An arginine-rich helix beside an exposed strand edge posed a mixed chemical problem on the ribonuclease P protein component from Alphaproteobacteria. A binder had to accommodate concentrated positive charge, backbone groups seeking hydrogen bonds and nonpolar side chains, all close together.

Target sequence: MLQKRADFVAITRGARRVGMPAFTIEWRPQPPGTAHPIRLGLTATKKLGGAVVRNRAKRRLRALARQFLPIFLHPGHDVVLVARAACLTCSFTDLQAQLKQALKKAGLLNNMPSDVSSGG

Starting nanobody: QVQLQESGGGLVQAGGSLRLSCAVSGSIFNIDSLGWYRQAPGKQREFVASINSDGDKYYRDSVKGRFTISRDNAKNTVYLQMNSLKPEDTAVYYCNAALDADYITLGEGLYWGQGTQVTVSS

Every structure and binding effect described here was computed, and none was measured. Residues are numbered sequentially along each chain.

The nanobody's third binding loop, CDR3, ran along target strand residues L40 and L42, while CDR1 and CDR2 met the helix around target R59. Each design made one or two swaps in the incumbent, the best design so far.

## Design 1: L106->P

In CDR3, L106 lay against target I38, L40, R66, L69 and P70, pairing backbones with I38. Proline was predicted to weaken binding, and no reliable pose emerged. Lacking an amide hydrogen, it probably disturbed the pairing as well as the packing.

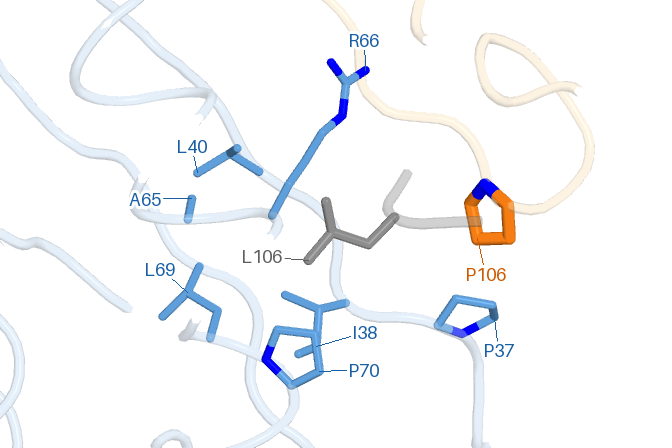
L106->P overlaid on the earlier pose, with the old side chain gray, the new one orange and target residues, including I38 and L40, blue. Throughout, dashed lines are the polar contacts of just the one model drawn; the text follows the consensus of the predictions, so the two can differ.

## Design 2: D56->Q and L106->Q

Glutamine replaced both the nestled L106 and CDR2's D56, which grazed target R56 and R60. The pair was predicted to weaken binding and left the pose uncertain. Burying a polar amide or removing a negative charge could each have been responsible.

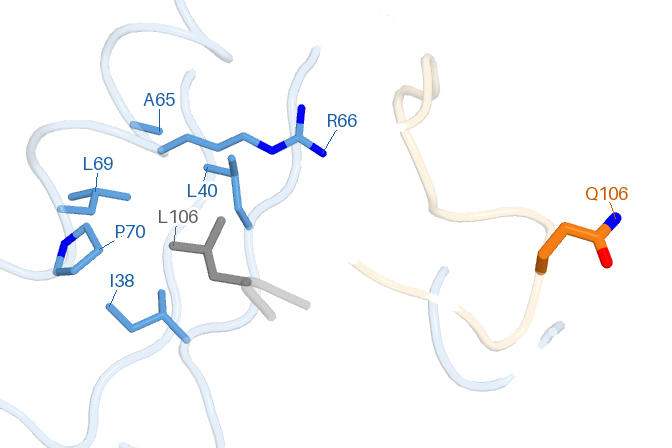
L106->Q overlaid on the earlier pose, among target I38, L40 and L69.

## Design 3: L106->R

Arginine took leucine's place against target I38, L40 and L69. Predicted binding weakened, and the nanobody could not be placed reliably. This largely nonpolar patch probably offered little compensation for burying a charge.

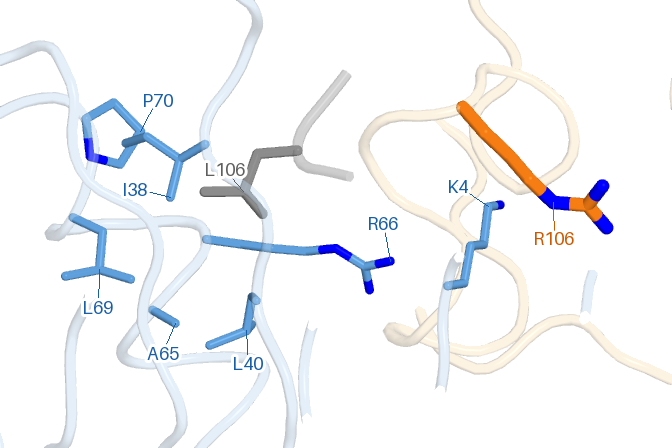
L106->R overlaid on the earlier pose, near target I38, L40 and R66.

## Design 4: F29->S

F29 in CDR1 had no lasting contact with the target. Serine was predicted to strengthen binding, making this the incumbent. It found no steady partner either, and binder E108 lost its salt bridge to target K4, so the contacts did not explain the gain.

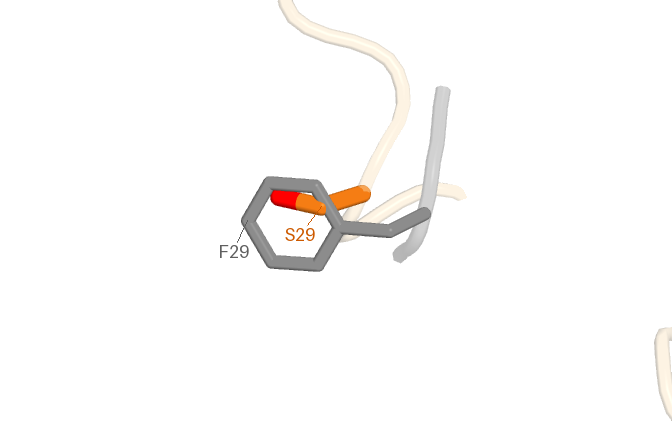
F29->S, with no target residue near enough to draw.

## Design 5: T105->S and L110->R

In CDR3, T105 rested on target P37 and L110 brushed target R66. Together the swaps were predicted to weaken binding greatly, with no dependable pose. Losing threonine's methyl group may have cost packing, or the added arginine may have repelled R66.

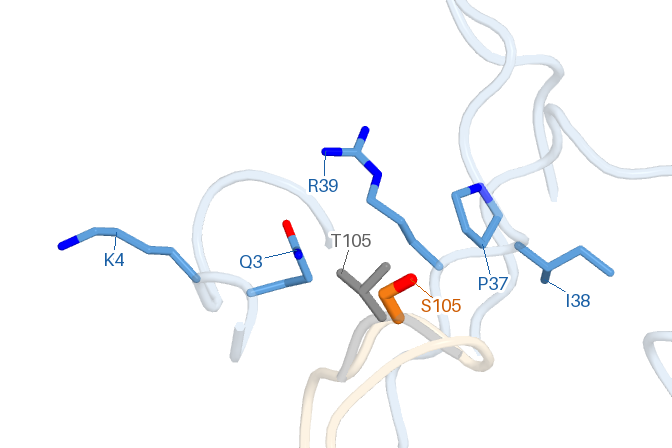
T105->S beside target Q3, P37 and R39.

## Design 6: D102->L and E108->D

Binder D102 formed salt bridges with target K58 and R62 and paired backbones with target L42, while binder E108 had no steady partner. Modelled binding weakened sharply, and the pose was unresolved. Loss of D102's charge seemed the likelier cause, though neither swap was tested alone.

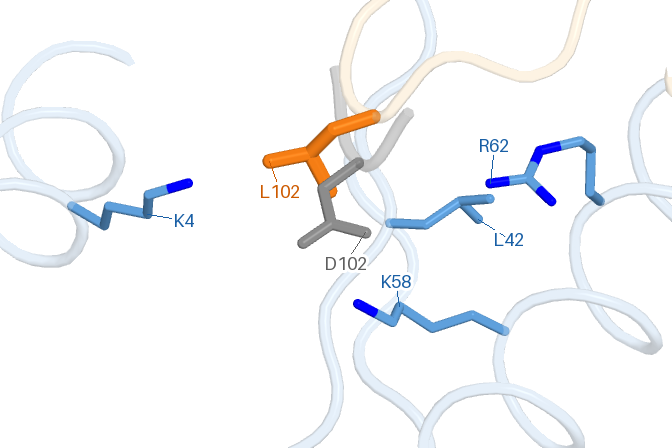
D102->L near target L42, K58 and R62.

## Design 7: A98->G and I104->F

In CDR3, A98 touched target R66, and I104 met target L40 through both packing and a backbone hydrogen bond. The swaps were predicted to strengthen binding, and both were kept.

F104 preserved those contacts and also reached target L42, R62 and R66. G98 only skimmed R66, and binder Y103 gained contact with target G41. The broad ring plausibly filled space between strand and helix, with glycine perhaps making room, but their contributions could not be separated.

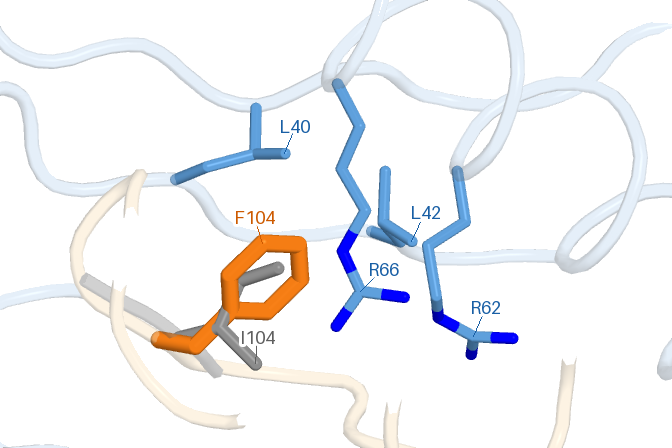
I104->F among target L40, L42, R62 and R66.

## Design 8: Y103->V

Binder Y103 lay on target F8 and G41. Swapping it for valine was predicted to weaken binding. V103 touched target L2 and F8 but no longer G41, suggesting that a short branched side chain could not cover the surface the ring had.

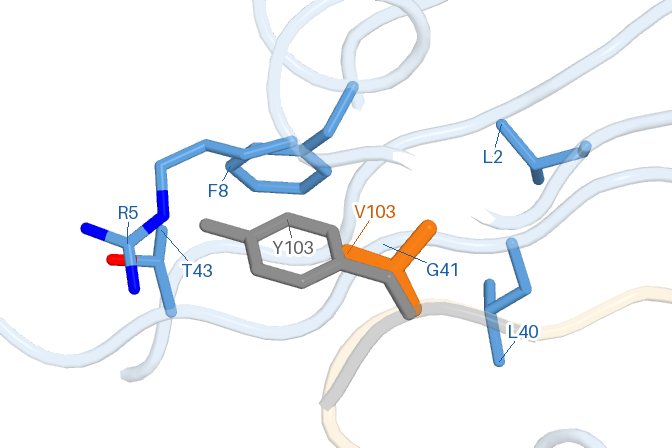
Y103->V near target L2, F8 and G41.

## Design 9: S53->I

In CDR2, S53 hydrogen-bonded to target R59. Isoleucine left predicted binding about the same, so the incumbent stayed.

I53 leaned on R59 instead. Binder D54 gained contact with target R56, and binder Y58 traded target A63 for packing and a hydrogen bond with target R60. Binder D32 lost a salt bridge to R59. Gains and losses apparently cancelled.

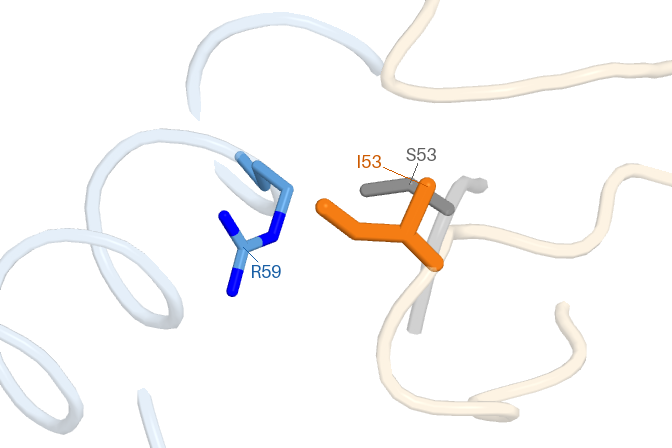
S53->I beside target R59.

## Design 10: A101->P

The backbone of CDR3's A101 hydrogen-bonded to target R62. Proline was predicted to weaken binding severely, and no trustworthy pose remained. Its ring restricts backbone rotation and may have bent the loop away from a suitable shape.

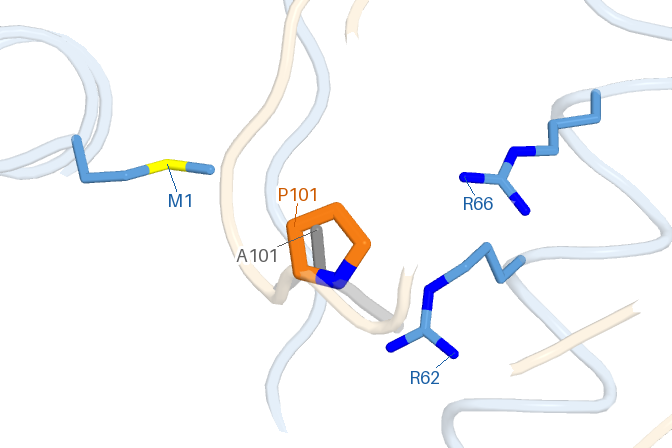
A101->P near target M1, R62 and R66.

## Design 11: G109->A and L110->Q

Late in CDR3, G109 grazed target R66 while L110 pressed against it. Predicted binding strengthened, and both swaps entered the incumbent. A109 made a backbone hydrogen bond to R66, whereas Q110 had no persistent contact. Alanine, less flexible than glycine, may have steadied the loop, although glutamine could also have contributed.

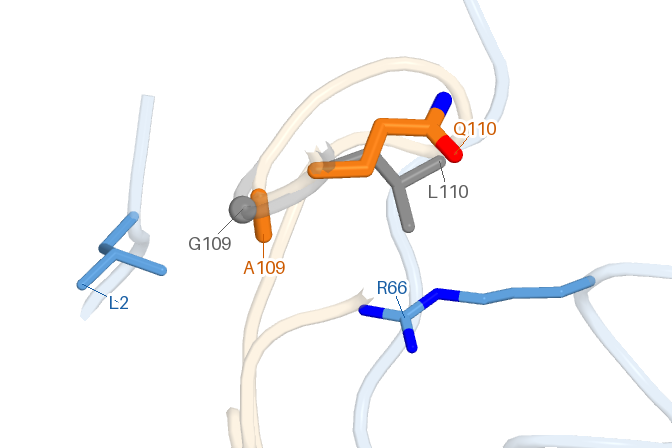
G109->A and L110->Q with target L2 and R66.

## Design 12: A101->L and T105->V

Binder A101 held target R62 through its backbone, and binder T105 hydrogen-bonded to target Q3 while touching target P37. Predicted binding was essentially unchanged, and neither swap was kept.

L101 retained the backbone bond and reached target L2, while V105 sat against Q3 and P37. This added packing perhaps offset the loss of hydrogen bonds from binder T105 and Y103 to Q3, and of binder E108's contact with target M1.

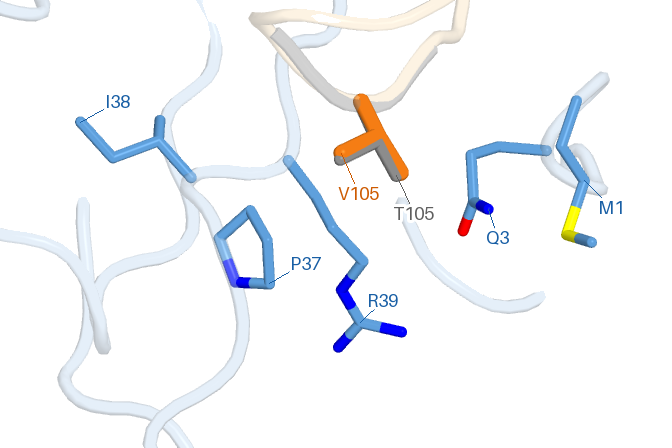
T105->V beside target Q3 and P37.

## Design 13: L106->R

In the revised CDR3, L106 still paired with target I38 and nestled against target L40, R66, L69 and P70. Arginine was predicted to weaken binding greatly, leaving no credible pose. As before, a positive charge probably suited neither the nonpolar patch nor nearby R66.

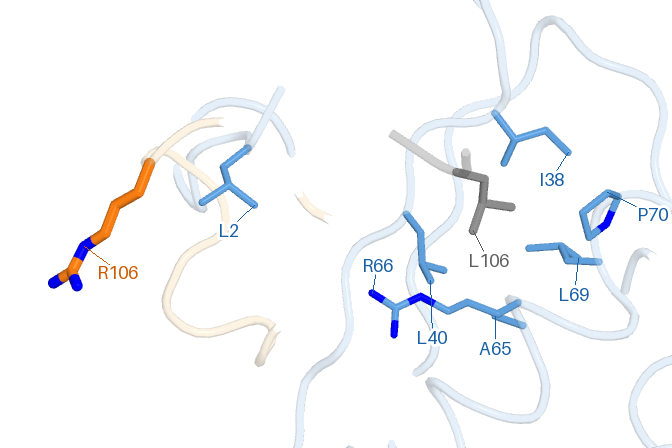
L106->R overlaid on the earlier pose, among target I38, R66 and L69.

## Design 14: Y58->W

Y58 in CDR2 rested on target A63 and F92. Tryptophan was predicted to strengthen binding and was carried forward. It kept both contacts and added target R60, while binder D54 gained contact with target R56. The larger ring likely spanned the two helices more fully.

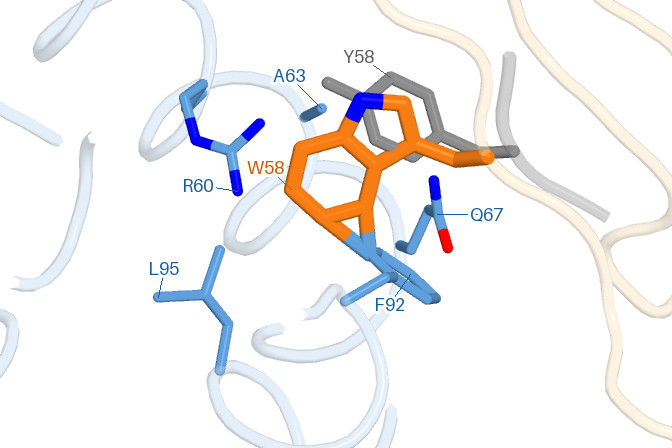
Y58->W against target R60, A63 and F92.

## Design 15: D56->E and Y103->Q

Binder D56 formed salt bridges with target R56 and R60. Binder Y103 contacted target Q3, K4, R5, F8 and G41, also pairing backbones with Q3. The two swaps were predicted to weaken binding.

E56 kept both bridges and leaned on R60, but Q103 merely brushed target L40 and G41. Binder E108 also lost its backbone hydrogen bond to target R66. Missing aromatic packing was the likelier cause, consistent with the valine result.

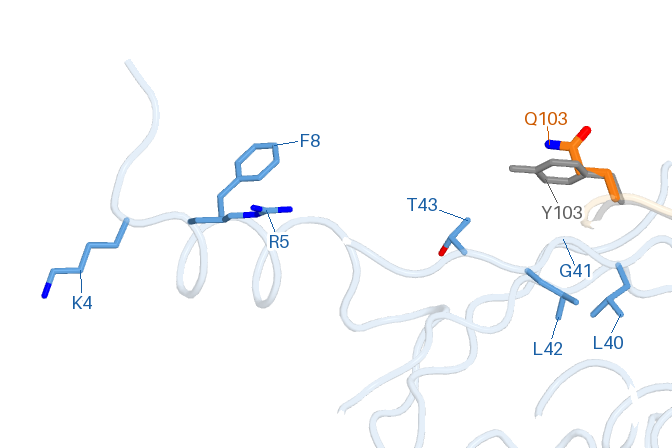
Y103->Q near target R5, F8, L40 and G41.

## Design 16: Y59->W and G98->I

Y59 in CDR2 lightly touched target F92, as G98 in CDR3 did target R66. Computed binding weakened with this pair. W59 found no steady partner, and I98 pressed on target R62 and R66. Binder L99 lost its backbone bond to R66, and binder L106 its contact with target L40. Isoleucine may have crowded the loop, though its effect was not isolated.

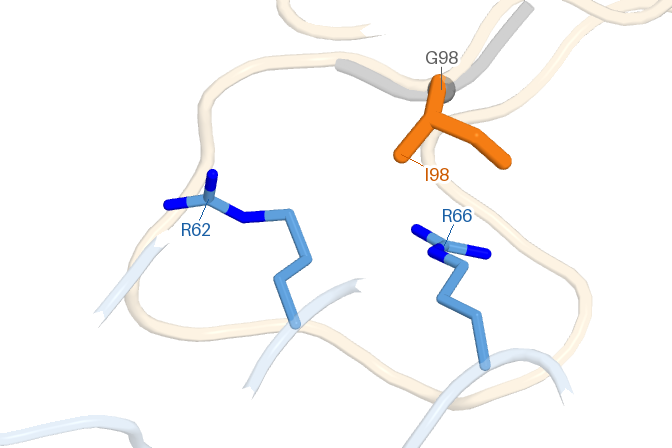
G98->I beside target R62 and R66.

## Design 17: D100->Y

D100 in CDR3 formed a salt bridge with target R62. Tyrosine was predicted to weaken binding by a wide margin. It hydrogen-bonded to target K58 instead, and binder E108 lost its backbone bond to target R66. A neutral hydrogen bond was apparently a poor substitute for the charge pair.

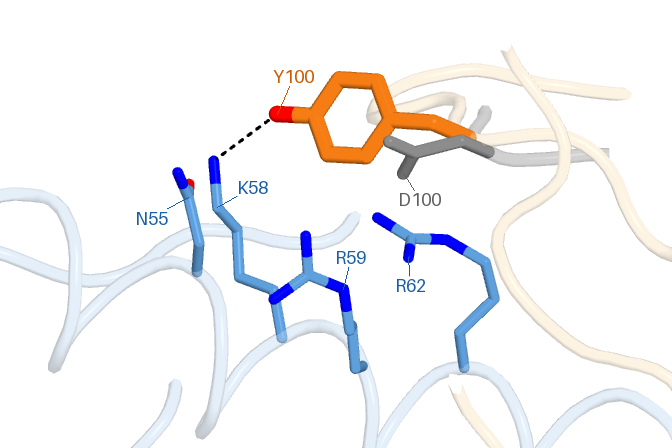
D100->Y near target K58, R59 and R62.

## Design 18: D100->M

Methionine replaced the same aspartate opposite target R62. This swap was predicted to weaken binding, and the incumbent stood. M100 scarcely reached R62, and the bond between binder E108 and target R66 again disappeared. Two different neutral replacements thus pointed to the charge as what mattered.

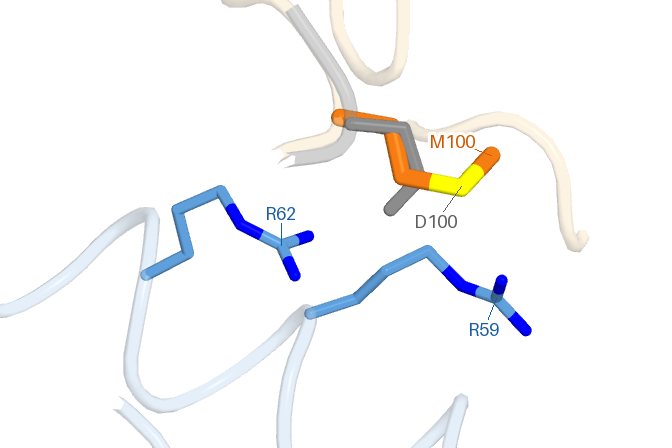
D100->M beside target R59 and R62.

## What the predictions favored

Design 14 was the best overall, carrying F29->S, Y58->W, A98->G, I104->F, G109->A and L110->Q. It had a confidently modelled interface and was predicted to bind far more strongly than the starting nanobody.

Final sequence: QVQLQESGGGLVQAGGSLRLSCAVSGSISNIDSLGWYRQAPGKQREFVASINSDGDKWYRDSVKGRFTISRDNAKNTVYLQMNSLKPEDTAVYYCNAGLDADYFTLGEAQYWGQGTQVTVSS

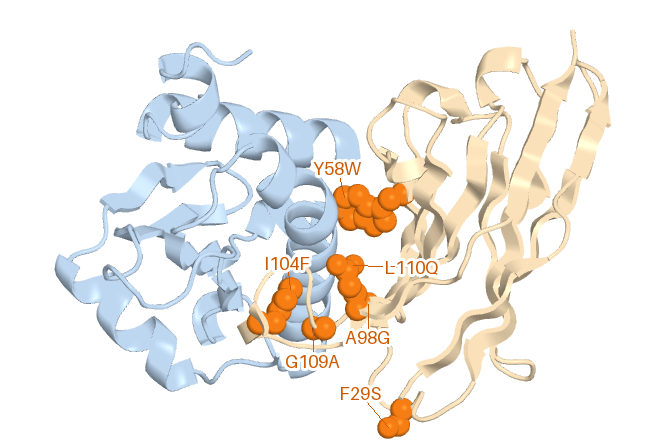
The final complex, with the target pale blue, the binder pale orange and side chains changed from the start as orange spheres.

The predictions favored a CDR3 that paired its backbone at positions 102, 104 and 106 with target L42, L40 and I38. Along it, they preferred leucine at 106 for the nonpolar patch, tyrosine at 103 over target F8 and G41, and phenylalanine at 104 together with glycine at 98. In CDR2, tryptophan at 58 extended the packing onto target R60.

The basic helix was best met with acidic side chains and backbone hydrogen bonds. The evidence was clearest for binder D100 against target R62, with binder D32, D54, D56 and D102 supplying further salt bridges. The backbones of binder L99, A101, E108 and A109 engaged target R62 or R66. Binder A109 was favored as a pair with Q110, and S29 for no evident reason.

The predictions argued against proline at binder positions 101 and 106, a charged or polar residue at 106, loss of the ring at 103 and loss of the charge at 100. On the less certain evidence of paired swaps, they also discouraged a neutral residue at 102, bulk at 98 and a positive charge at 110.